# Refining a nanobody against a LuxR-type helix-turn-helix domain

Our target is a bacterial HTH luxR-type domain-containing protein: MSQRMLMTIDDLDKTLIDFVIQEKTNTEMAEKTGYSVGYVKRRLAYLFRLFGVKSKVGLVREIYKFNSY

Our starting nanobody, numbered sequentially along the chain like the target, is: QVQLQESGGGLVQAGGSLRLSCAASGRDPSIRITAWFRQTPGKEREFVAAIRWSGGNTLYADSVKGRLTISRGNAKNTVSLQMNVLKPDDTAVYYCAAGHSRNIFDADYWGQGTQVTVSS

The two are predicted to dock like this:
């Protein structure tokens, strides 16, 4: 019997940020979160719009700038 | 060990301003980030702005850039969100959050929320 806990949307955003920094693929992210690849792609697109960027590279840049000196 | 309390919400006409405050009581020296999120009924909670305690770096949602400003308050352990040129789309419950992680979505503490309503 599986006891895998499904990730909430709030936890998903946290996890996707971490995974993007770790250079995980969308498939790897889907496997680790329990969401479909399609949903992961749409959530990443939302995060891109949220921070005004067009790609994972842009997202990492903004996160890095916030965390730098 | 930290309790967060938001204040400053209310009803305002479009184009108006509000200042929200987030006061922290208790101590946690590991806190690195304070952030504001907002939520409308039936939608996911949305990031608004964050500030680092060390260095004061800020990060904003694209939809609020140039209108909202996060800063440390004058009182110890407070963070403010100055909200200018408010739009009906800014209507939401605003939550203060704080965490030890460098990940803005990784919050350990959350406030109860304060309602902001912007009428057209």
């Amino acid at each position: 019997m599986s006891q895998r806990m499904l990730m909430t949307i709030d936890d998903l955003d946290k996890t996707l940020i971490d995974f993007v920094i770790q250079e995980k693929t969308n498939t790897e992210m889907a496997e680790k979160t329990g969401y479909s690849v399609g949903y992961v792609k749409r959530r990443l697109a939302y995060l891109f719009r949220l921070f005004g960027v067009k790609s994972k590279v842009g997202l990492v840049r903004e996160i890095y700038k916030f965390n730098s000196y | 060990q930290v309790q967060l309390q938001e204040s400053g919400g209310g009803l305002v006409q479009a184009g108006g301003s509000l200042r929200l405050s987030c006061a922290a009581s208790g101590r946690d020296p590991s806190i690195r980030i304070t952030a504001w999120f907002r939520q409308t009924p039936g939608k996911e909670r949305e990031f608004v702005a964050a500030i680092r305690w060390s260095g004061g770096n800020t990060l904003y949602a694209d939809s609020v850039k140039g209108r909202l400003t996060i800063s440390r308050g004058n009182a110890k352990n407070t963070v403010s969100l100055q909200m200018n040129v408010l739009k009906p789309d800014d209507t939401a419950v605003y939550y203060c959050a704080a965490g030890h992680s460098r990940n803005i979505f990784d919050a350990d503490y959350w406030g109860q929320g304060t309602q902001v309503t912007v009428s057209s």

Every structure and binding outcome here comes from computation, not from measurement.

## 1. A50→K

We begin with A50→K in the binder's CDR2, and predicted affinity decreases sharply. In the parent sequence, this alanine sits against target F66. With lysine, the model cannot place the nanobody reliably, perhaps because a long, charged side chain fits poorly beside that ring.

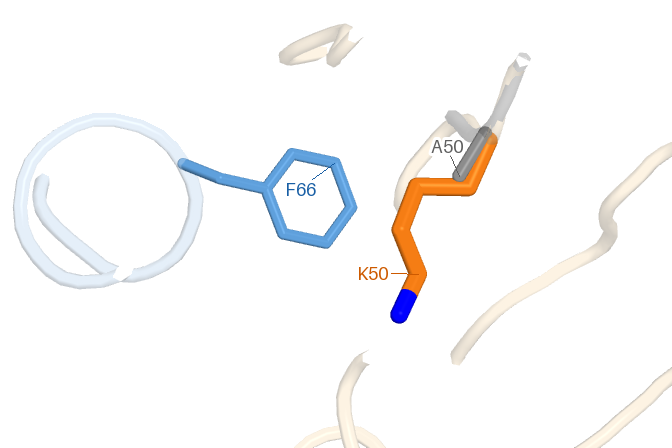
A50→K near target F66, overlaid on the parent's pose, with the old side chain gray, the new one orange and the target's residues blue. Dashes in these pictures mark polar contacts in a single prediction; the text counts only contacts that most of the models share.

## 2. R52→V and T58→I

Next come two CDR2 mutations, R52→V and T58→I, and the variant ranks far lower. Binder R52 hydrogen-bonds to the backbone of target F66, N67 and S68, while valine merely rests against F66. Position 58 only grazes F66 with either side chain. The lost bonds are a tempting explanation, but we cannot separate the two mutations.

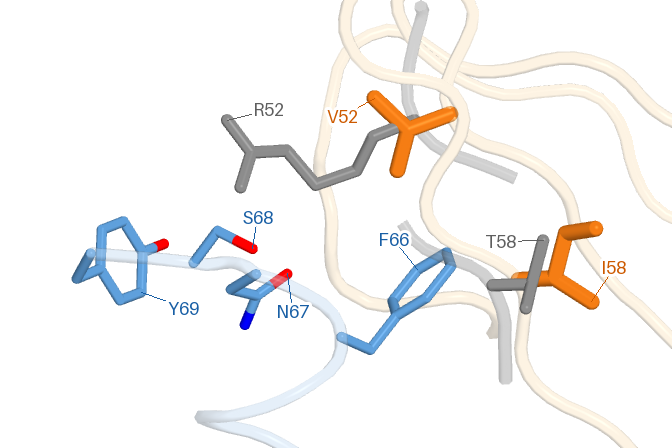
R52→V and T58→I beside target F66, N67, S68 and Y69.

## 3. N103→Y

Moving to CDR3, N103→Y is much less likely to bind, by the model. The asparagine lies against target K14 and I17, hydrogen-bonding to the K14 backbone and to D18. No dependable complex emerges with tyrosine, whose ring is probably too large to reproduce these short polar links.

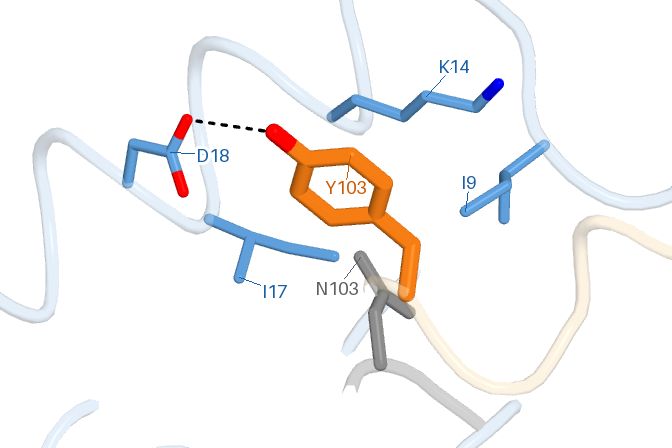
N103→Y with target I9, K14, I17 and D18.

## 4. A50→L, N57→T and R102→S

Together, A50→L, N57→T and R102→S are expected to reduce affinity greatly. In the parent sequence, binder A50 and N57 touch target F66, N57 bonds to the backbone of K65, F66 and S68, and R102 bonds to N67. The variant's placement is uncertain, and any of the three mutations could contribute.

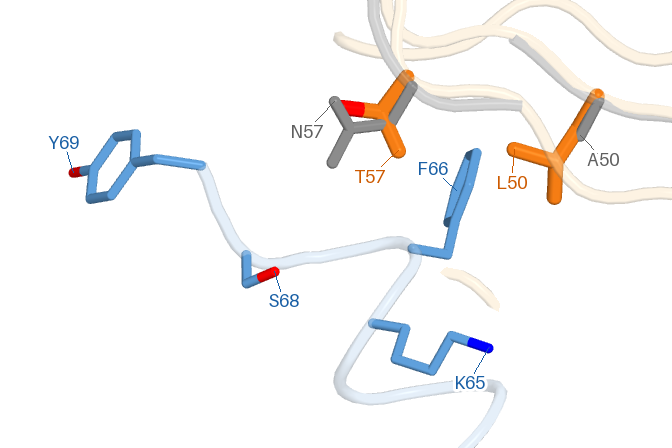
N57→T and A50→L, overlaid on the parent's pose, near target K65, F66, S68 and Y69.

## 5. R52→V and I104→W

Pairing R52→V with I104→W gives a variant that is far inferior by the score. It gives up the arginine that bonds to the target's tail and the CDR3 isoleucine nestled against target F51 and F66. Tryptophan might crowd those rings, but with two mutations and no trustworthy complex, that remains a guess.

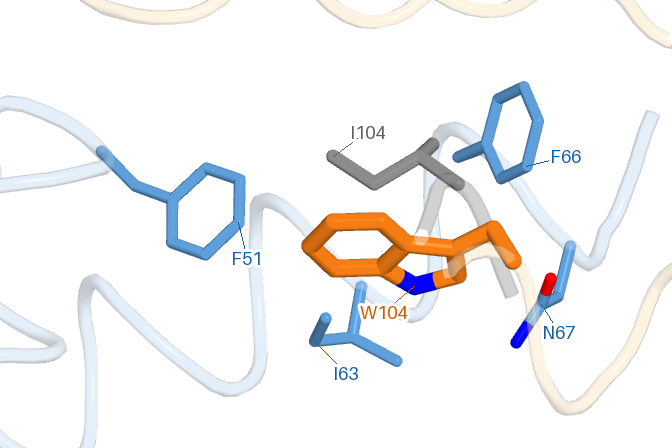
I104→W among target F51, I63, F66 and N67.

## 6. D106→N

With D106→N in CDR3, predicted affinity decreases. The aspartate forms a salt bridge with target K14, whereas the neutral asparagine hydrogen-bonds to target D11. Binder F105 gains contact with target L50, but binder E44 leaves target I9, and binder R52 and R102 each lose a hydrogen bond. The cost may reflect these scattered losses as well as the missing charge.

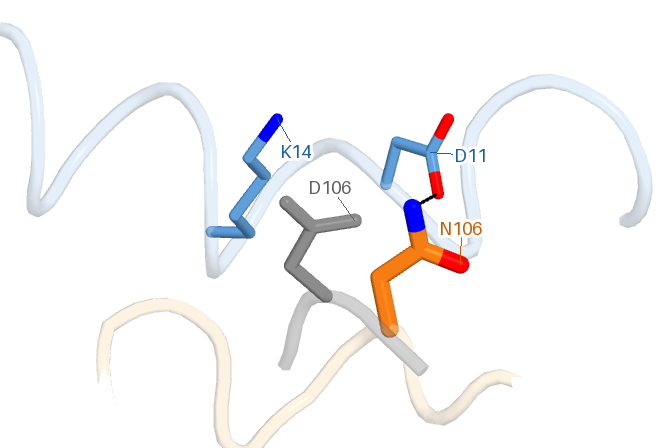
D106→N with target D11 and K14.

## 7. R52→E and F105→R

The combination of R52→E and F105→R ranks much lower. Binder F105 lies among target D13, K14, I17, L47 and F51, a largely hydrophobic site that arginine should fill poorly. Meanwhile, glutamate at binder position 52 cannot donate hydrogen bonds as arginine does. Either could explain why the model finds no convincing arrangement.

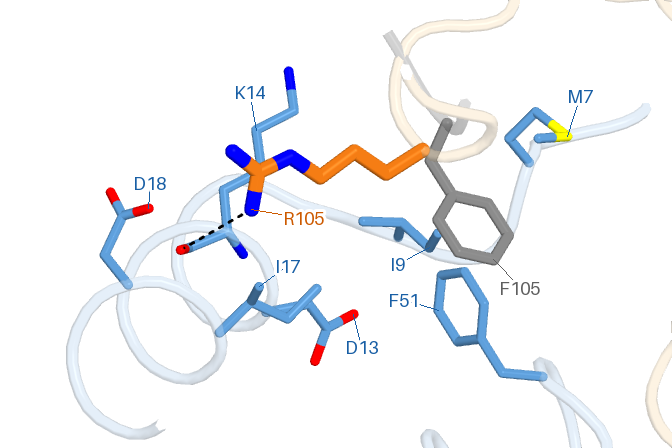
F105→R surrounded by target M7, I9, D13, K14, I17, D18 and F51.

## 8. N57→V

On its own, N57→V is expected to reduce affinity substantially, and the model no longer settles on a complex. Valine's side chain cannot make the asparagine's hydrogen bonds to the backbone of target K65, F66 and S68. We can infer that this CDR2 position helps secure the end of the target's last helix.

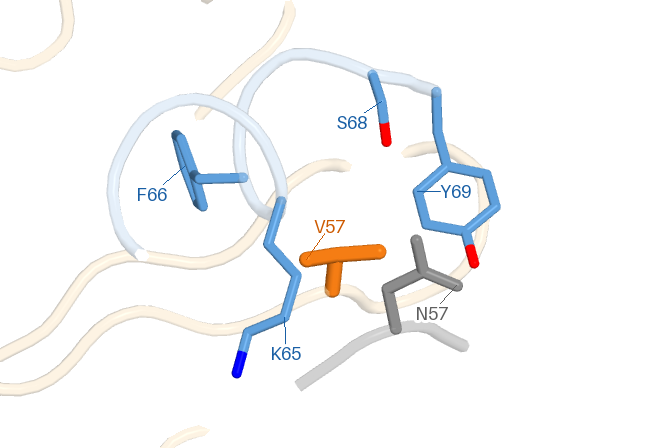
N57→V beside target K65, F66, S68 and Y69.

## 9. A50→T and L59→F

With A50→T and L59→F in CDR2, the nanobody is far less likely to bind, by the model. Both original residues touch target F66, and the leucine also reaches target F51. Enlarging both may overfill the space, though the predicted structure is too uncertain to show that.

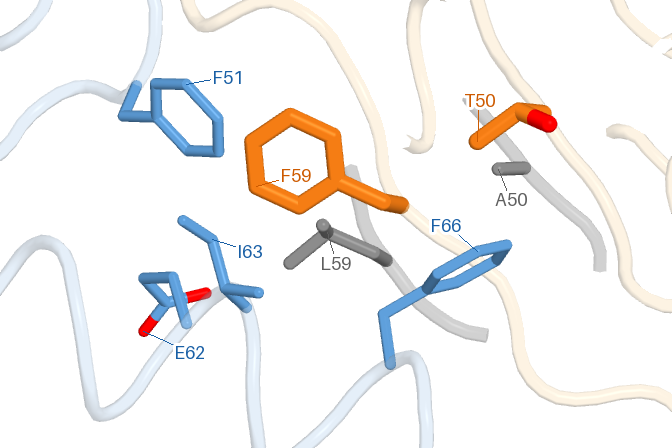
L59→F and A50→T near target F51, E62, I63 and F66.

## 10. I104→P

Now we try I104→P in CDR3, and predicted affinity increases. Isoleucine touches target F51 and F66, while proline touches I63 and F66. Binder F105 also reaches target L50. This comes despite binder R52 losing its bond to target F66, N103 easing away from target K14, and D106 sitting near the like-charged target D18.

Proline is compact and restricts the backbone, so it may hold the loop in a shape that suits this hydrophobic patch. This variant becomes the parent sequence.

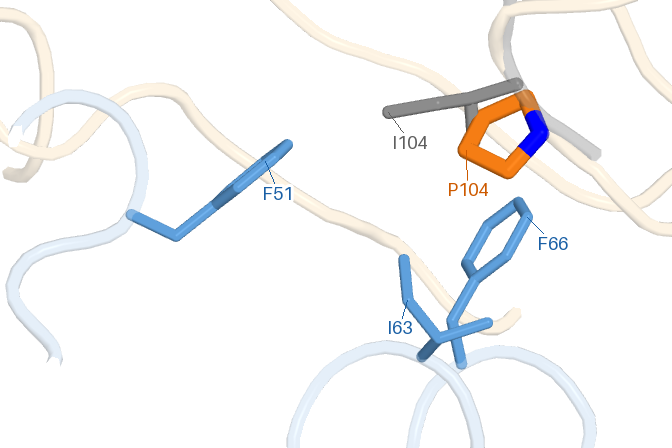
I104→P with target F51, I63 and F66.

## 11. L59→G, N103→R and D106→T

The triple mutation L59→G, N103→R and D106→T is markedly inferior by the score. It removes the leucine covering target F51 and F66, the asparagine bonded to target K14 and D18, and the aspartate paired with K14. With no reliable structure, we cannot apportion the loss.

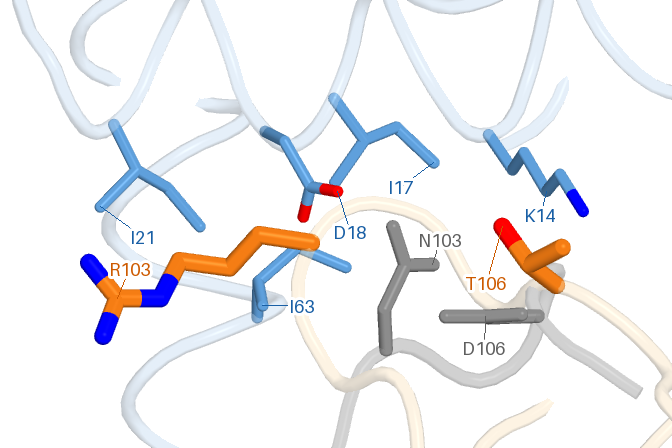
N103→R and D106→T, overlaid on the parent's pose, near target K14, I17, D18, I21 and I63.

## 12. P104→E and F105→N

For P104→E with F105→N, predicted affinity falls steeply. The proline and phenylalanine together cover target I17, L47, L50, F51, I63 and F66. The model cannot confidently place the variant, plausibly because burying polar groups on that greasy surface costs them their water and offers little in return.

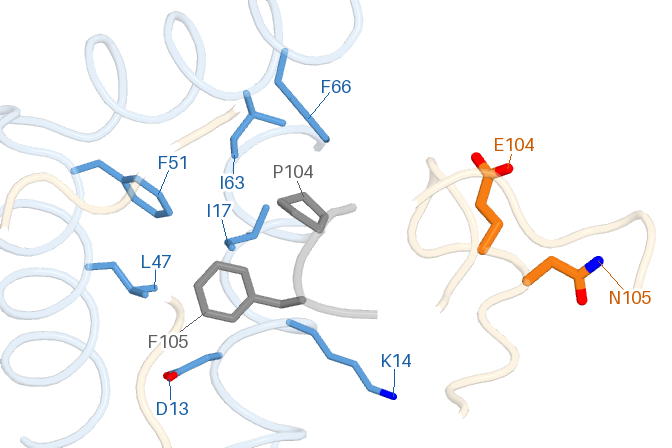
F105→N and P104→E, overlaid on the parent's pose, with target D13, K14, I17, L47, F51, I63 and F66.

## 13. N57→F

Back in CDR2, N57→F ranks far lower. The ring leans on target Y69, and binder N103 regains contact with target K14, but the asparagine's backbone bonds and its contact with target F66 disappear. Two different hydrophobic replacements now suggest that hydrogen bonding is what matters here.

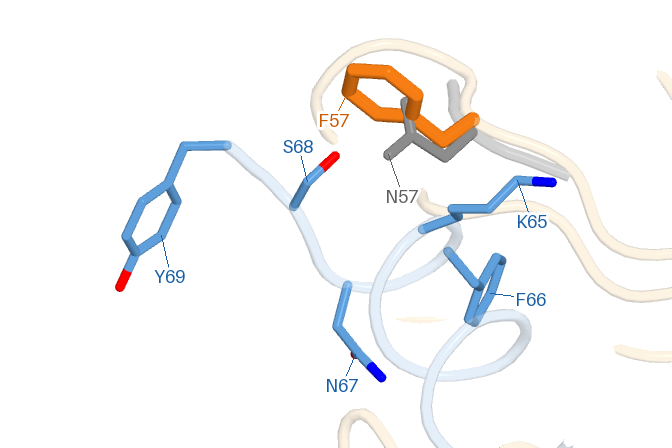
N57→F with target K65, F66, N67, S68 and Y69.

## 14. R52→L and D106→S

The variant carrying R52→L and D106→S is superior by the score. Leucine keeps contact with target F66 but gives up the bonds to N67 and S68. Serine only brushes target K14, ending both the salt bridge and the close approach of like charges at target D18. Binder N103 settles against K14, while binder N57 and R102 each lose a hydrogen bond and A61 leaves target L50.

Relief of repulsion may help, but the contacts do not really explain the gain. Evidently, neither the arginine nor the salt bridge is indispensable. Both mutations enter the parent sequence.

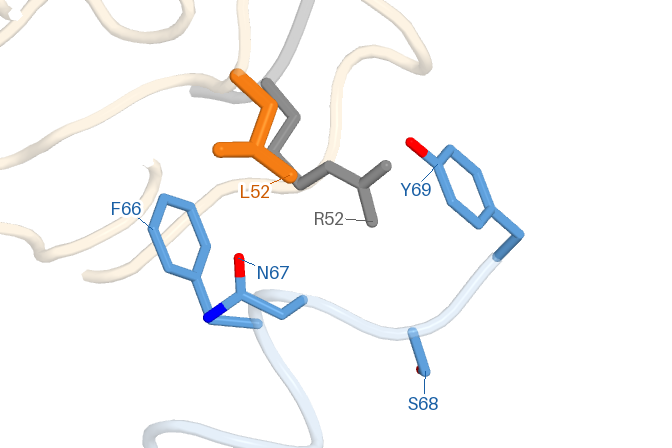
R52→L beside target F66, N67, S68 and Y69.

## 15. T58→L, L59→G and N103→T

Combining T58→L, L59→G and N103→T is expected to reduce affinity severely, and no credible complex appears. Binder T58 hardly meets the target, but glycine strips away L59's cover of target F51 and F66, and threonine may be too short for N103's bonds to target K14 and D18. Those two are likelier causes, though neither is isolated.

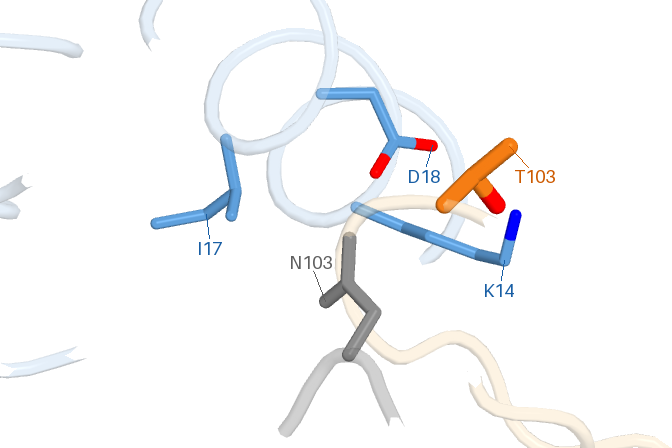
N103→T, overlaid on the parent's pose, with target K14, I17 and D18.

## 16. L52→N

With L52→N, predicted affinity is essentially unchanged. Asparagine stays against target F66 and adds hydrogen bonds to its backbone and to N67. Binder N57 trades its bond to target F66 for one to K65, and binder R102 recovers a backbone bond to N67. More hydrogen bonds need not mean a better design, perhaps because they replace bonds to water. The parent sequence keeps leucine.

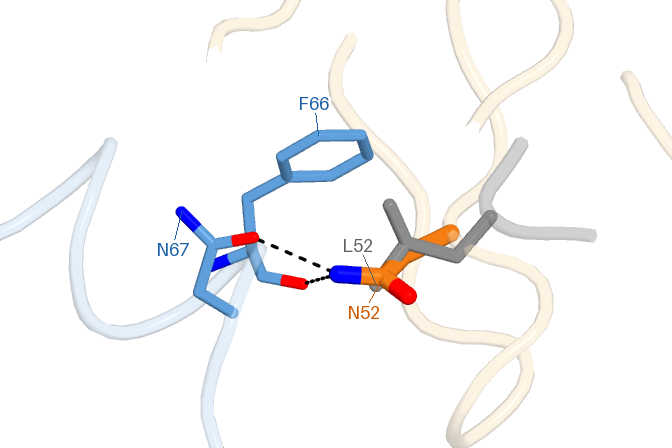
L52→N with target F66 and N67.

## 17. R102→S

The CDR3 mutation R102→S ranks about level with the parent sequence. Arginine lies against target N67 and bonds to its backbone, and serine also manages a hydrogen bond to N67. The long, charged side chain therefore seems optional, but without a gain, we keep it.

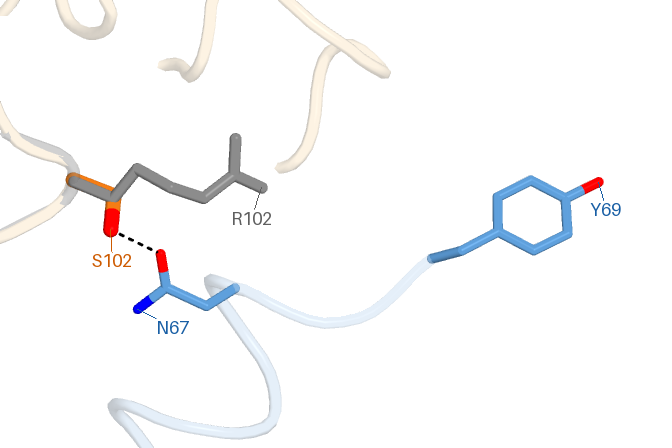
R102→S near target N67 and Y69.

## 18. A50→S, I51→K and N57→R

Changing CDR2 with A50→S, I51→K and N57→R makes binding much less likely, by the model, and leaves the complex poorly defined. Binder A50 and I51 only skim target F66 in this parent sequence, while N57 bonds to its backbone. Losing N57 fits our earlier results, although lysine at position 51, which usually faces a nanobody's core, could also disturb the fold.

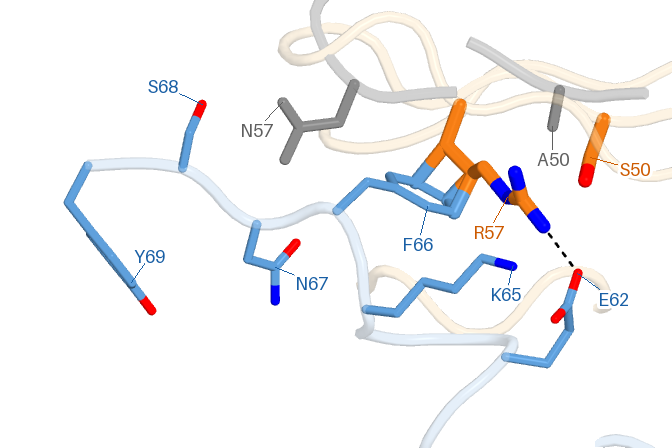
N57→R and A50→S with target E62, K65, F66, N67, S68 and Y69.

## 19. L52→N, G55→N and A107→H

Taken together, L52→N, G55→N and A107→H are expected to enhance affinity. Binder N52 again bonds to target F66 and N67, and the other two positions make steady contacts for the first time. In CDR2, N55 bonds to the backbone of target F66 and S68 and rests on Y69. In CDR3, H107 lies against target D10, D11 and K14, hydrogen-bonding to D11. Binder N57, A61 and R102 also regain contacts with target K65, L50 and N67, respectively.

Since L52→N alone is neutral, the gain probably involves the added contacts at the two edges of the interface, though we cannot divide the credit. We keep all three mutations.

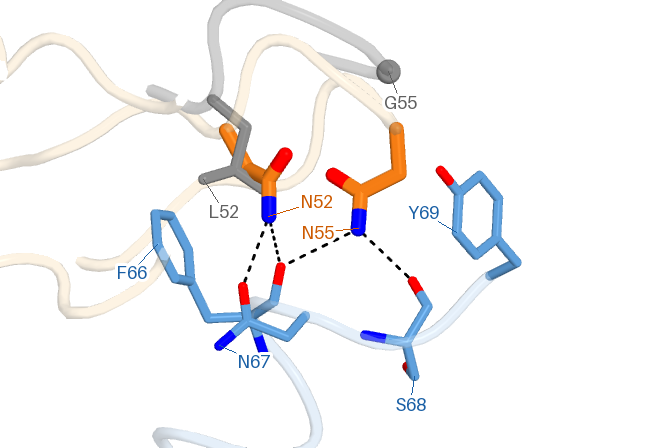
L52→N and G55→N beside target F66, N67, S68 and Y69.

## What the predictions favor

That last variant is our best overall. It ranks far higher than the start, has a confidently predicted interface, and carries R52→N, G55→N, I104→P, D106→S and A107→H.

Its sequence is: QVQLQESGGGLVQAGGSLRLSCAASGRDPSIRITAWFRQTPGKEREFVAAINWSNGNTLYADSVKGRLTISRGNAKNTVSLQMNVLKPDDTAVYYCAAGHSRNPFSHDYWGQGTQVTVSS

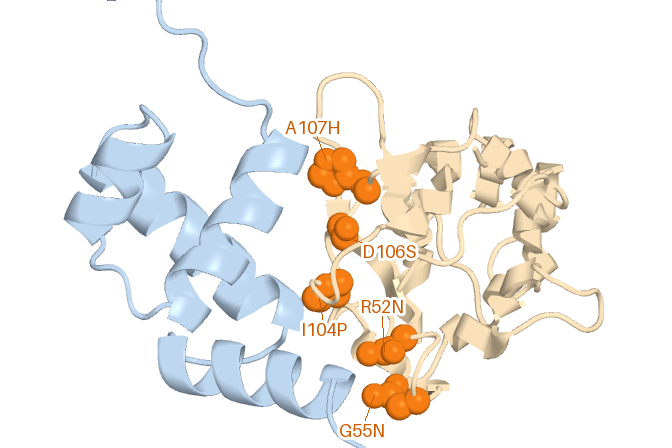
The whole final complex, with the target pale blue, the binder pale orange and side chains that differ from the start as orange spheres.

The predictions favor a snug hydrophobic center around target F51 and F66. On the binder, that means a compact proline at 104 and phenylalanine at 105, supported by I33, F47, A50 and L59. The binder's framework extends the interface, with R45 forming a salt bridge to target D10 and D62 bonding to the backbone of target L50, though these positions go untested.

Around that center, the model prefers short side chains that hydrogen-bond. Binder N57 holds the backbone of the target's tail, joined by N52 and N55, while N103 links to target K14 and D18, and H107 reaches target D11. Binder positions 52, 102 and 106 can do without their original charges, although the replacement and its context matter.

The predictions argue against hydrophobic replacements for binder N57, a bulky ring at 103 and lysine at 50. Less certainly, because these mutations come only in combinations, they also discourage other enlargements at 50, replacing L59, and putting polar or charged side chains at 104 and 105.